Researcher: The target is a response regulatory domain-containing protein from unclassified Planctomycetota, possibly just one domain of it, and the binder is a nanobody.

Target sequence: MVSEQKRILAVDDNGAMLKVVRFTLERAGFHVTTARNGREAWDLLQREDFDLVLTDYQMPEMTGETLSRRMREVERLRDVPIIILSAKGLEINLDRLLAELKIHEIVLKPFSPSGLVATVEACLDKEARVV

Starting nanobody: QVQLQESGGGLVQAGDSLRLSCAASGRTSAIATMGWFRQAPGKEREFVAASSWSTYYADSVKGRFTISRNNAKNTVYLQMNSLKPEDTAVYYCVASYQYIYSAVGRSALYRYWGQGTQVTVSS

Here is the predicted structure of the unmutated complex.
């Protein structure tokens, strides 16, 4: 069986976090492109196709919520899976993000590396969430 | 993919004990959190207990319920002592690939849910 390598855009203004995410996902066989903010991520999304976007929730200028909203407004990007990575699990309105922006998963920091890989794989397999 | 199967529910008298079990199958090595929610008739689902980075309990069950986990069997247990009529509910086993920390009460953070097992406590 031959499968094309899945392409992930990882977005976080914390460079150390991006290195951990990249290392974790590349070891699992994914192609990872990184962006340090929402503007850079948006520019990449205009030029390249990605199978999944993994984005931090709080970033300067353009938050992960804002980036996600913009993606849902563009037909080509409307169905691209989005995972939000956040340190702020108690403060996020999870129901709204999941329902309104079709966010596939919210992963809290610090995360389990094997759990992150499993989460990404579940989202790429279009596994339905039970709400 | 993870499948969860609860067992151990039933009808008991107030003051009795019950032990619920939940066996996980599928991709169980990636599971970081297992726990329990419950839903009483006419009410929203509420958090009961979770085994995650640490062990967490809802205030309403602290001191009466104990969660434990056997990772070799991929099973989580809920020992429920001193049961009260207000504990009557469908109890759902839940799991996540992630640690959830103090946000354990937020049902949206759990990707996997069992079918539920009924617990009825009569007075």
């Amino acid at each position: 069986m031959v499968s094309e390598q899945k392409r992930i855009l990882a977005v976080d203004d914390n460079g150390a976090m991006l290195k951990v995410v990249r290392f974790t996902l590349e070891r699992a066989g994914f192609h990872v492109t990184t962006a340090r903010n929402g503007r850079e991520a948006w520019d990449l999304l205009q030029r390249e196709d990605f199978d999944l976007v993994l984005t931090d929730y709080q970033m300067p200028e353009m938050t992960g919520e804002t980036l996600s909203r913009r993606m849902r407004e563009v037909e080509r990007l409307r169905d691209v899976p989005i995972i939000i990575l956040s340190a702020k699990g108690l403060e996020i309105n999870l129901d709204r993000l999941l329902a309104e922006l079709k966010i596939h998963e919210i992963v809290l920091k610090p995360f389990s590396p094997s759990g992150l890989v499993a989460t990404v794989e579940a989202c790429l397999d279009k596994e339905a969430r039970v709400v | 993919q993870v499948q969860l199967q609860e067992s151990g529910g039933g009808l008991v008298q107030a003051g009795d004990s019950l032990r619920l079990s939940c066996a996980a199958s599928g991709r169980t090595s990636a599971i970081a959190t297992m726990g329990w929610f419950r839903q009483a008739p006419g009410k929203e689902r509420e958090f009961v207990a979770a085994s995650s980075w640490s062990t967490y309990y809802a205030d309403s069950v602290k001191g009466r319920f104990t969660i434990s986990r056997n990772n070799a069997k991929n099973t989580v247990y809920l020992q429920m002592n001193s049961l009260k009529p207000e504990d009557t509910a469908v109890y759902y086993c839940v799991a996540s690939y992630q640690y959830i920390y103090s946000a354990v009460g937020r049902s949206a953070l759990y990707r996997y849910w069992g079918q539920g097992t009924q617990v009825t406590v009569s007075s």

Where do they meet?

Modeller: The site spans the target's strand from Glu105 to Lys109, the following loop and helix, a helical patch around Leu94, and the C-terminal tail. Numbering is sequential along each chain, with no antibody scheme applied. All structures and outcomes here are computed, and none has been confirmed by experiment.

Researcher: Is Q98N, in CDR3, bad news for predicted binding?

Modeller: No, good news: predicted binding rises. Gln98 touches target Val107 and hydrogen-bonds to target Thr119 and the Gly115 backbone. Asn98 keeps the Val107 and Thr119 interactions but gives up the Gly115 bond, and binder Trp113 loses contact with target Val130. The shorter amide may fit more comfortably, though the contacts alone don't explain the gain. Q98N is carried forward.

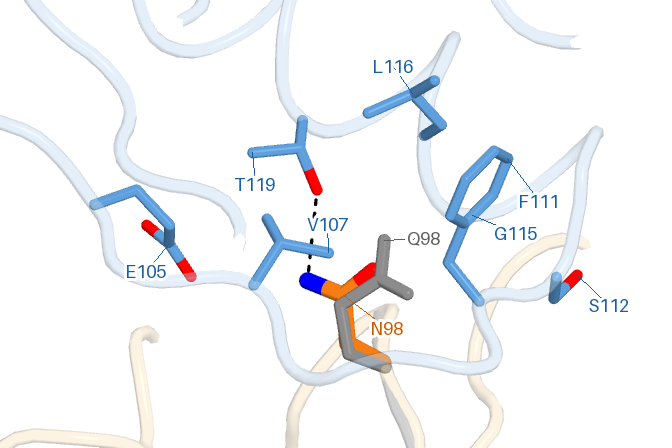
Q98N, with the old side chain in gray, the new one in orange, and target residues including Val107, Gly115 and Thr119 in blue. Dashes in these pictures mark polar contacts in a single prediction; the text goes by what most predictions agree on, which may be fewer bonds.

Researcher: Is A30L+Y101F tolerated without loss of modelled affinity?

Modeller: No, modelled affinity falls sharply. In CDR1, Ala30 only grazes target Ser114, Gly115 and Ala118. In CDR3, Tyr101 rests against target Leu108, Lys109 and Pro110 and hydrogen-bonds to the Pro110 backbone. The variant cannot be placed reliably. Phenylalanine lacks the hydroxyl for that bond, and leucine may crowd the helix, so either change could be responsible. Neither is kept.

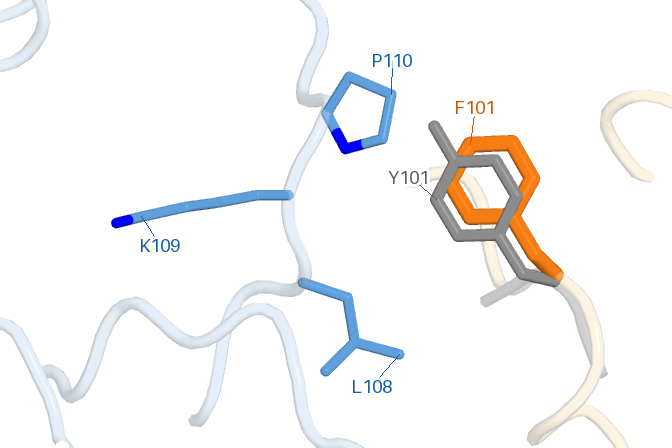
Y101F beside target Leu108, Lys109 and Pro110.

Researcher: Is computed binding impaired by I100L+A103M, both in CDR3?

Modeller: Not at all; it's predicted to be enhanced. Binder residue 100 just brushes target Leu108 either way. Ala103 touches target Gly89 and Leu90, whereas Met103 reaches target Leu94 and Leu108. Binder Asn98 gains a hydrogen bond to target Glu105, and Trp113 regains target Val130, although binder Arg106 loses its bonds to the target backbone at Gly89, Leu90 and Ile92. A long, flexible nonpolar side chain plausibly suits those leucines, but the credit belongs to the pair. Both changes stay.

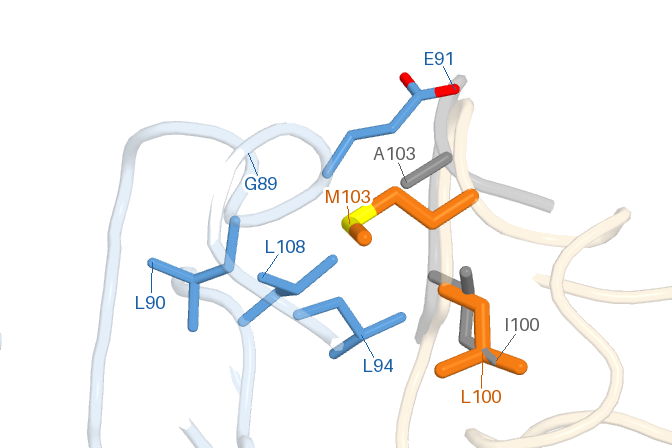
I100L+A103M with target Gly89, Leu90, Leu94 and Leu108.

Researcher: Is G105Q bad news in the predictions?

Modeller: No, it's neutral news: expected binding is about the same. This CDR3 position makes no lasting target contact as glycine or glutamine, so the added amide presumably has nothing to engage. The best design so far keeps Gly105.

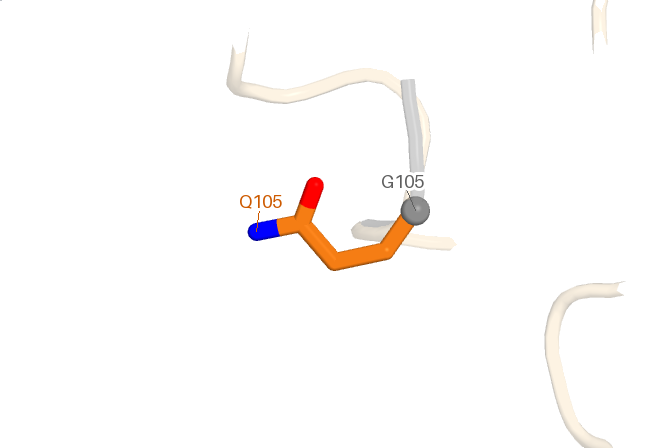
G105Q, with no target residue near enough to draw.

Researcher: Is Y101K tolerated?

Modeller: No, much of the predicted affinity is lost. Tyr101 lies against target Leu108 and Pro110 and bonds to the latter's backbone, while the lysine variant has no dependable placement. Lysine can donate hydrogen bonds, but a flexible, charged chain probably cannot replace a flat ring on this nonpolar surface. Tyr101 stays.

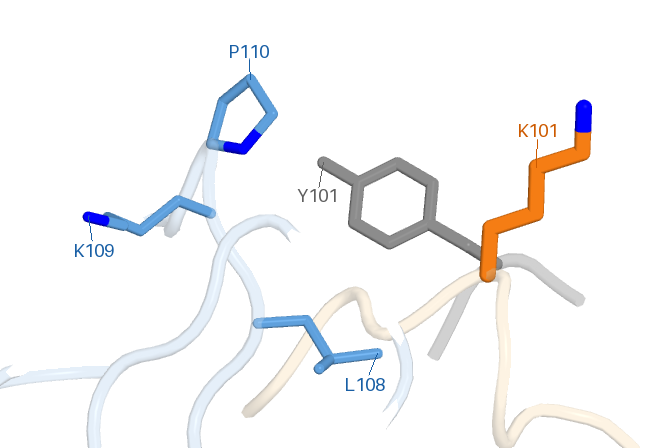
Y101K laid onto the earlier design's pose, beside target Leu108, Lys109 and Pro110.

Researcher: Does L109I, in CDR3, impair modelled binding?

Modeller: No, modelled binding is roughly preserved. Both isomers touch target Leu94, and Ile109 adds a hydrogen bond from its backbone to target Arg129. Binder Arg111 gains packing and hydrogen bonds with target His104 but leaves target Ala122. Either branched side chain seems adequate, and the extra contacts bring no clear benefit. Leu109 is retained.

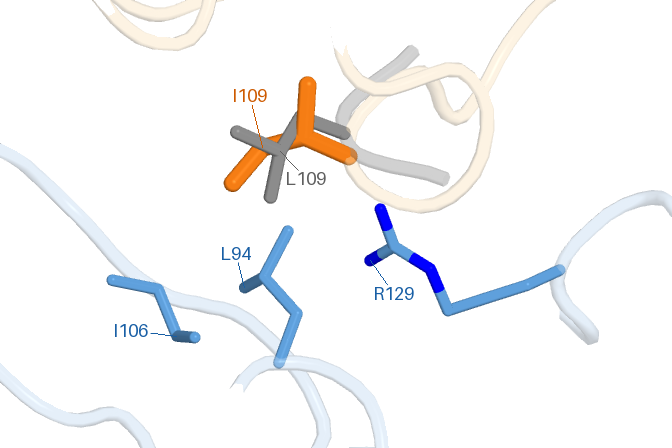
L109I with target Leu94, Ile106 and Arg129.

Researcher: Is Y101R+L109M bad news?

Modeller: Yes, predicted binding suffers badly. Tyr101's hold on target Leu108 and Pro110, and Leu109's on target Leu94, give way to a complex too uncertain to read. The lysine result makes another positive charge in place of the ring a likely culprit, but methionine's part isn't isolated. Both changes are dropped.

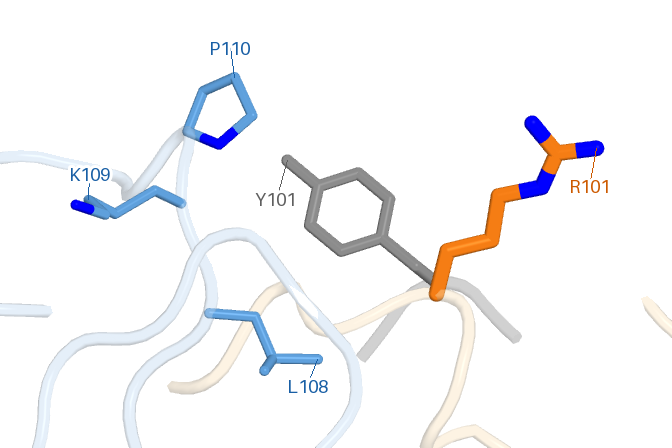
Y101R overlaid on the earlier design's pose, near target Leu108, Lys109 and Pro110.

Researcher: Can the design take M103A+R111A without losing computed affinity?

Modeller: No, computed affinity drops steeply. Met103 contacts target Leu94 and Leu108. Arg111, also in CDR3, forms a salt bridge with target Glu105 and touches target Ala122, despite the like charge of target Arg129 nearby. With alanines at both positions, no convincing arrangement emerges. Earlier designs dock with Ala103, which points toward the missing salt bridge, though both truncations may matter. Neither is adopted.

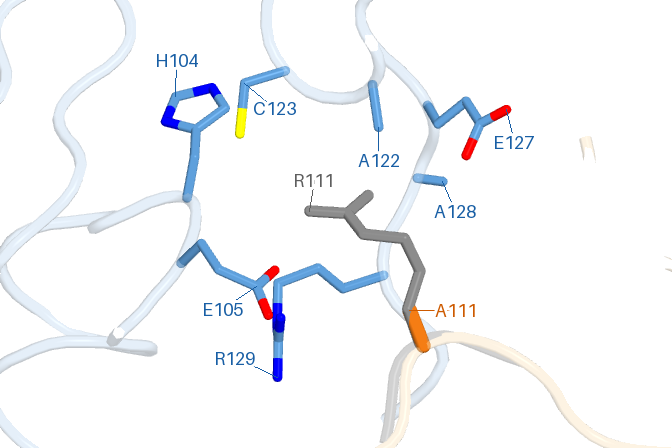
R111A laid onto the earlier design's pose, with target Glu105, Ala122, Glu127 and Arg129.

Researcher: Is expected binding impaired by Y97F+R111E?

Modeller: Yes, it's predicted to be severely impaired. Tyr97, in CDR3, lies on the target helix at Gly115 and Ala118, and Arg111 pairs with target Glu105. The variant's position on the target is unresolved. Glutamate would put a negative charge near Glu105, so repulsion is plausible, but the loss of the tyrosine hydroxyl can't be judged separately. Tyr97 and Arg111 remain.

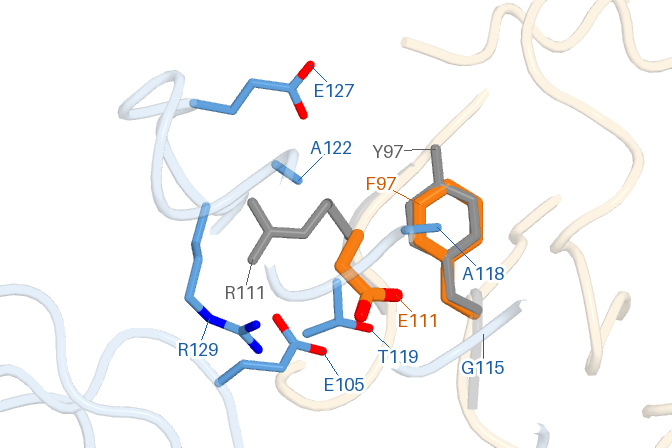
Y97F+R111E overlaid on the earlier design's pose, with target Glu105, Gly115, Ala118 and Ala122.

Researcher: Does N98H spell bad news?

Modeller: Yes, modelled binding suffers. Like asparagine, histidine hydrogen-bonds to target Glu105 and Thr119 and touches target Val107, and it also presses against both bonding partners. Elsewhere, binder Arg111 loses target Ala122, and binder Tyr112 loses its hydrogen bond to target Glu127. Together with glutamine's poorer showing, this suggests a snug spot where extra bulk doesn't pay. Asn98 stays.

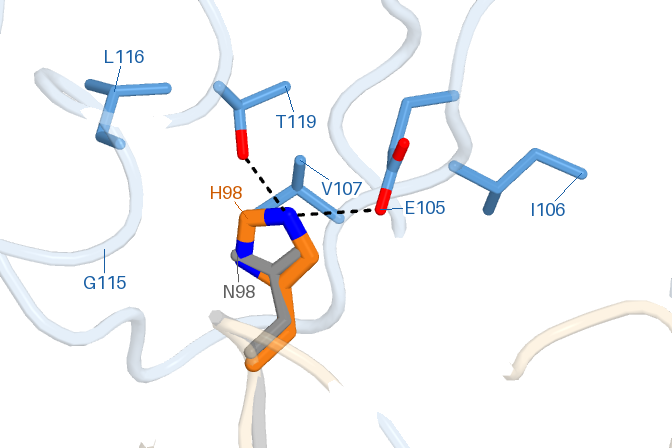
N98H among target Glu105, Val107 and Thr119.

Researcher: Is W53L, in CDR2, tolerated?

Modeller: Yes, and predicted affinity even improves. Neither tryptophan nor leucine contacts the target consistently here, but binder Tyr99 gains contact with target Phe111. The effect looks indirect, perhaps because a smaller side chain lets CDR3 settle differently. W53L joins the best design so far.

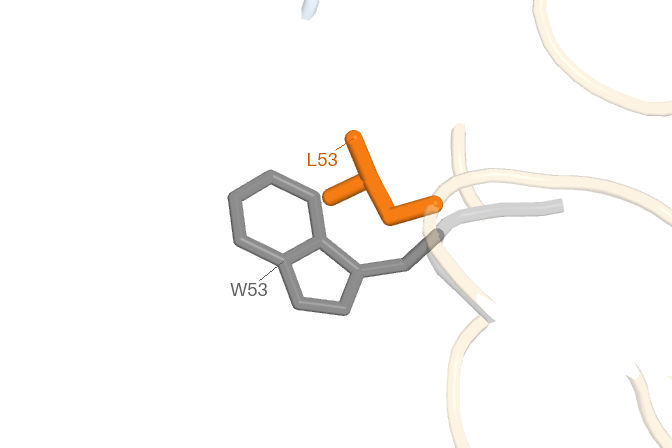
W53L, with no target residue within drawing range.

Researcher: Does Y97S impair computed binding?

Modeller: Yes, computed binding is greatly impaired. Tyr97 covers target Gly115 and Ala118, whereas Ser97 makes no persistent contact. Such small residues leave a flat stretch of helix that a broad ring can cover, and serine is probably too short to reach it. The change is discarded.

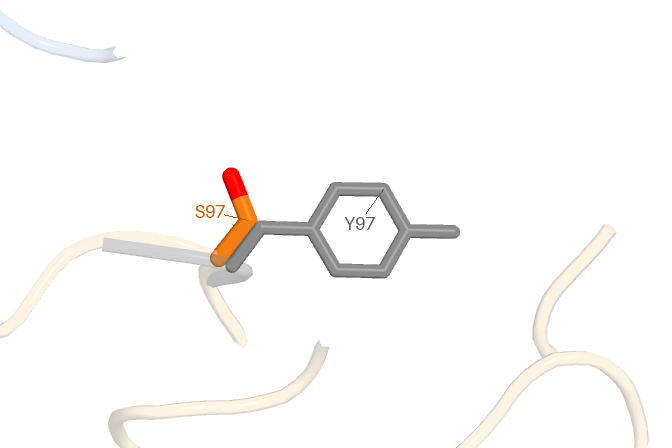
Y97S, with the old binder laid onto the new pose and no target residue close enough to draw.

Researcher: Is Y97I+N98R bad news?

Modeller: Yes, expected binding suffers heavily. Tyr97 meets target Gly115 and Ala118, and Asn98 bonds to target Glu105 and Thr119, but the variant yields no trustworthy complex. Isoleucine may cover the helix poorly, and arginine may be too long even with a glutamate nearby. Their effects can't be separated, and neither goes forward.

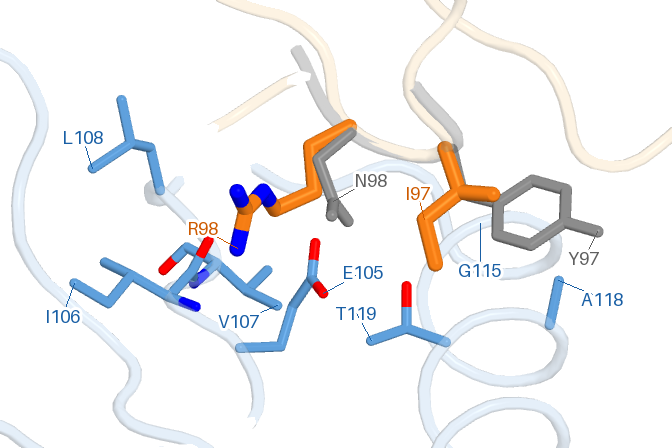
Y97I+N98R laid onto the earlier design's pose, with target Glu105, Val107, Gly115, Ala118 and Thr119.

Researcher: Is A108G+Y110L, in CDR3, tolerated?

Modeller: No, the modelled loss of affinity is large. Ala108's backbone hydrogen-bonds to target Arg129, which Tyr110 only skims, and neither replacement holds a stable contact. Binder Met103 also loses target Ile92 and Leu94, and Arg111 loses target Ala122. Added flexibility, the missing ring or both may unsettle the loop. Ala108 and Tyr110 are kept.

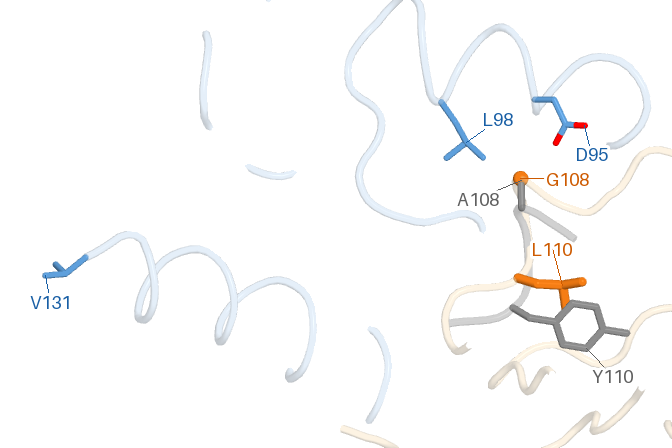
A108G+Y110L with target Asp95, Leu98 and Val131.

Researcher: Is predicted binding impaired by Y97M+Y110F?

Modeller: Yes, predicted binding is weaker. Met97 still touches target Gly115 and Ala118, Phe110 grazes target Val130 instead of Arg129, and binder Arg111 gains packing and a hydrogen bond with target His104. These contacts don't account for the decline, and either change could contribute. Both are left out.

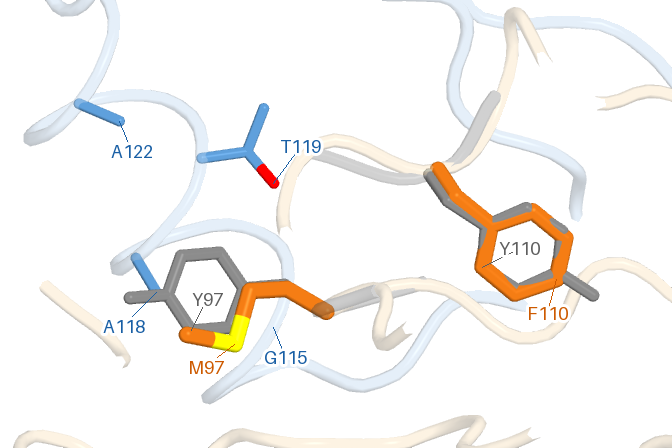
Y97M+Y110F with target Gly115, Ala118, Thr119 and Ala122.

Researcher: Which design is best overall?

Modeller: The one carrying W53L+Q98N+I100L+A103M. Its predicted binding is far better than the starting nanobody's, and its interface is modelled with confidence.

Final sequence: QVQLQESGGGLVQAGDSLRLSCAASGRTSAIATMGWFRQAPGKEREFVAASSLSTYYADSVKGRFTISRNNAKNTVYLQMNSLKPEDTAVYYCVASYNYLYSMVGRSALYRYWGQGTQVTVSS

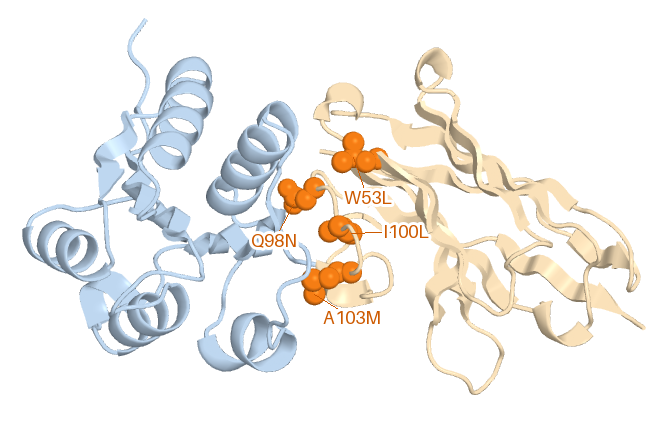
The whole final complex, with the target pale blue, the binder pale orange and side chains that differ from the start as orange spheres.

Researcher: What does this target want from a binder?

Modeller: The predictions favor an interface carried by CDR3. Tyr97 lays a ring over target Gly115 and Ala118, and Asn98 offers a compact amide to target Glu105 and Thr119. Tyr101 combines packing with a hydrogen bond at target Pro110. Met103, introduced alongside Leu100, gives nonpolar reach to target Ile92, Leu94 and Leu108, while leucine or isoleucine serves at binder position 109. Arg111 supplies a positive partner for target Glu105. Away from the interface, leucine is favored over tryptophan at binder position 53.

The predictions argue against serine at binder position 97, bulkier residues at 98 and lysine at 101. Less certainly, since the evidence comes from paired changes, they also discourage removing or reversing Arg111's charge and disturbing Ala108 and Tyr110, which may help hold the loop in shape.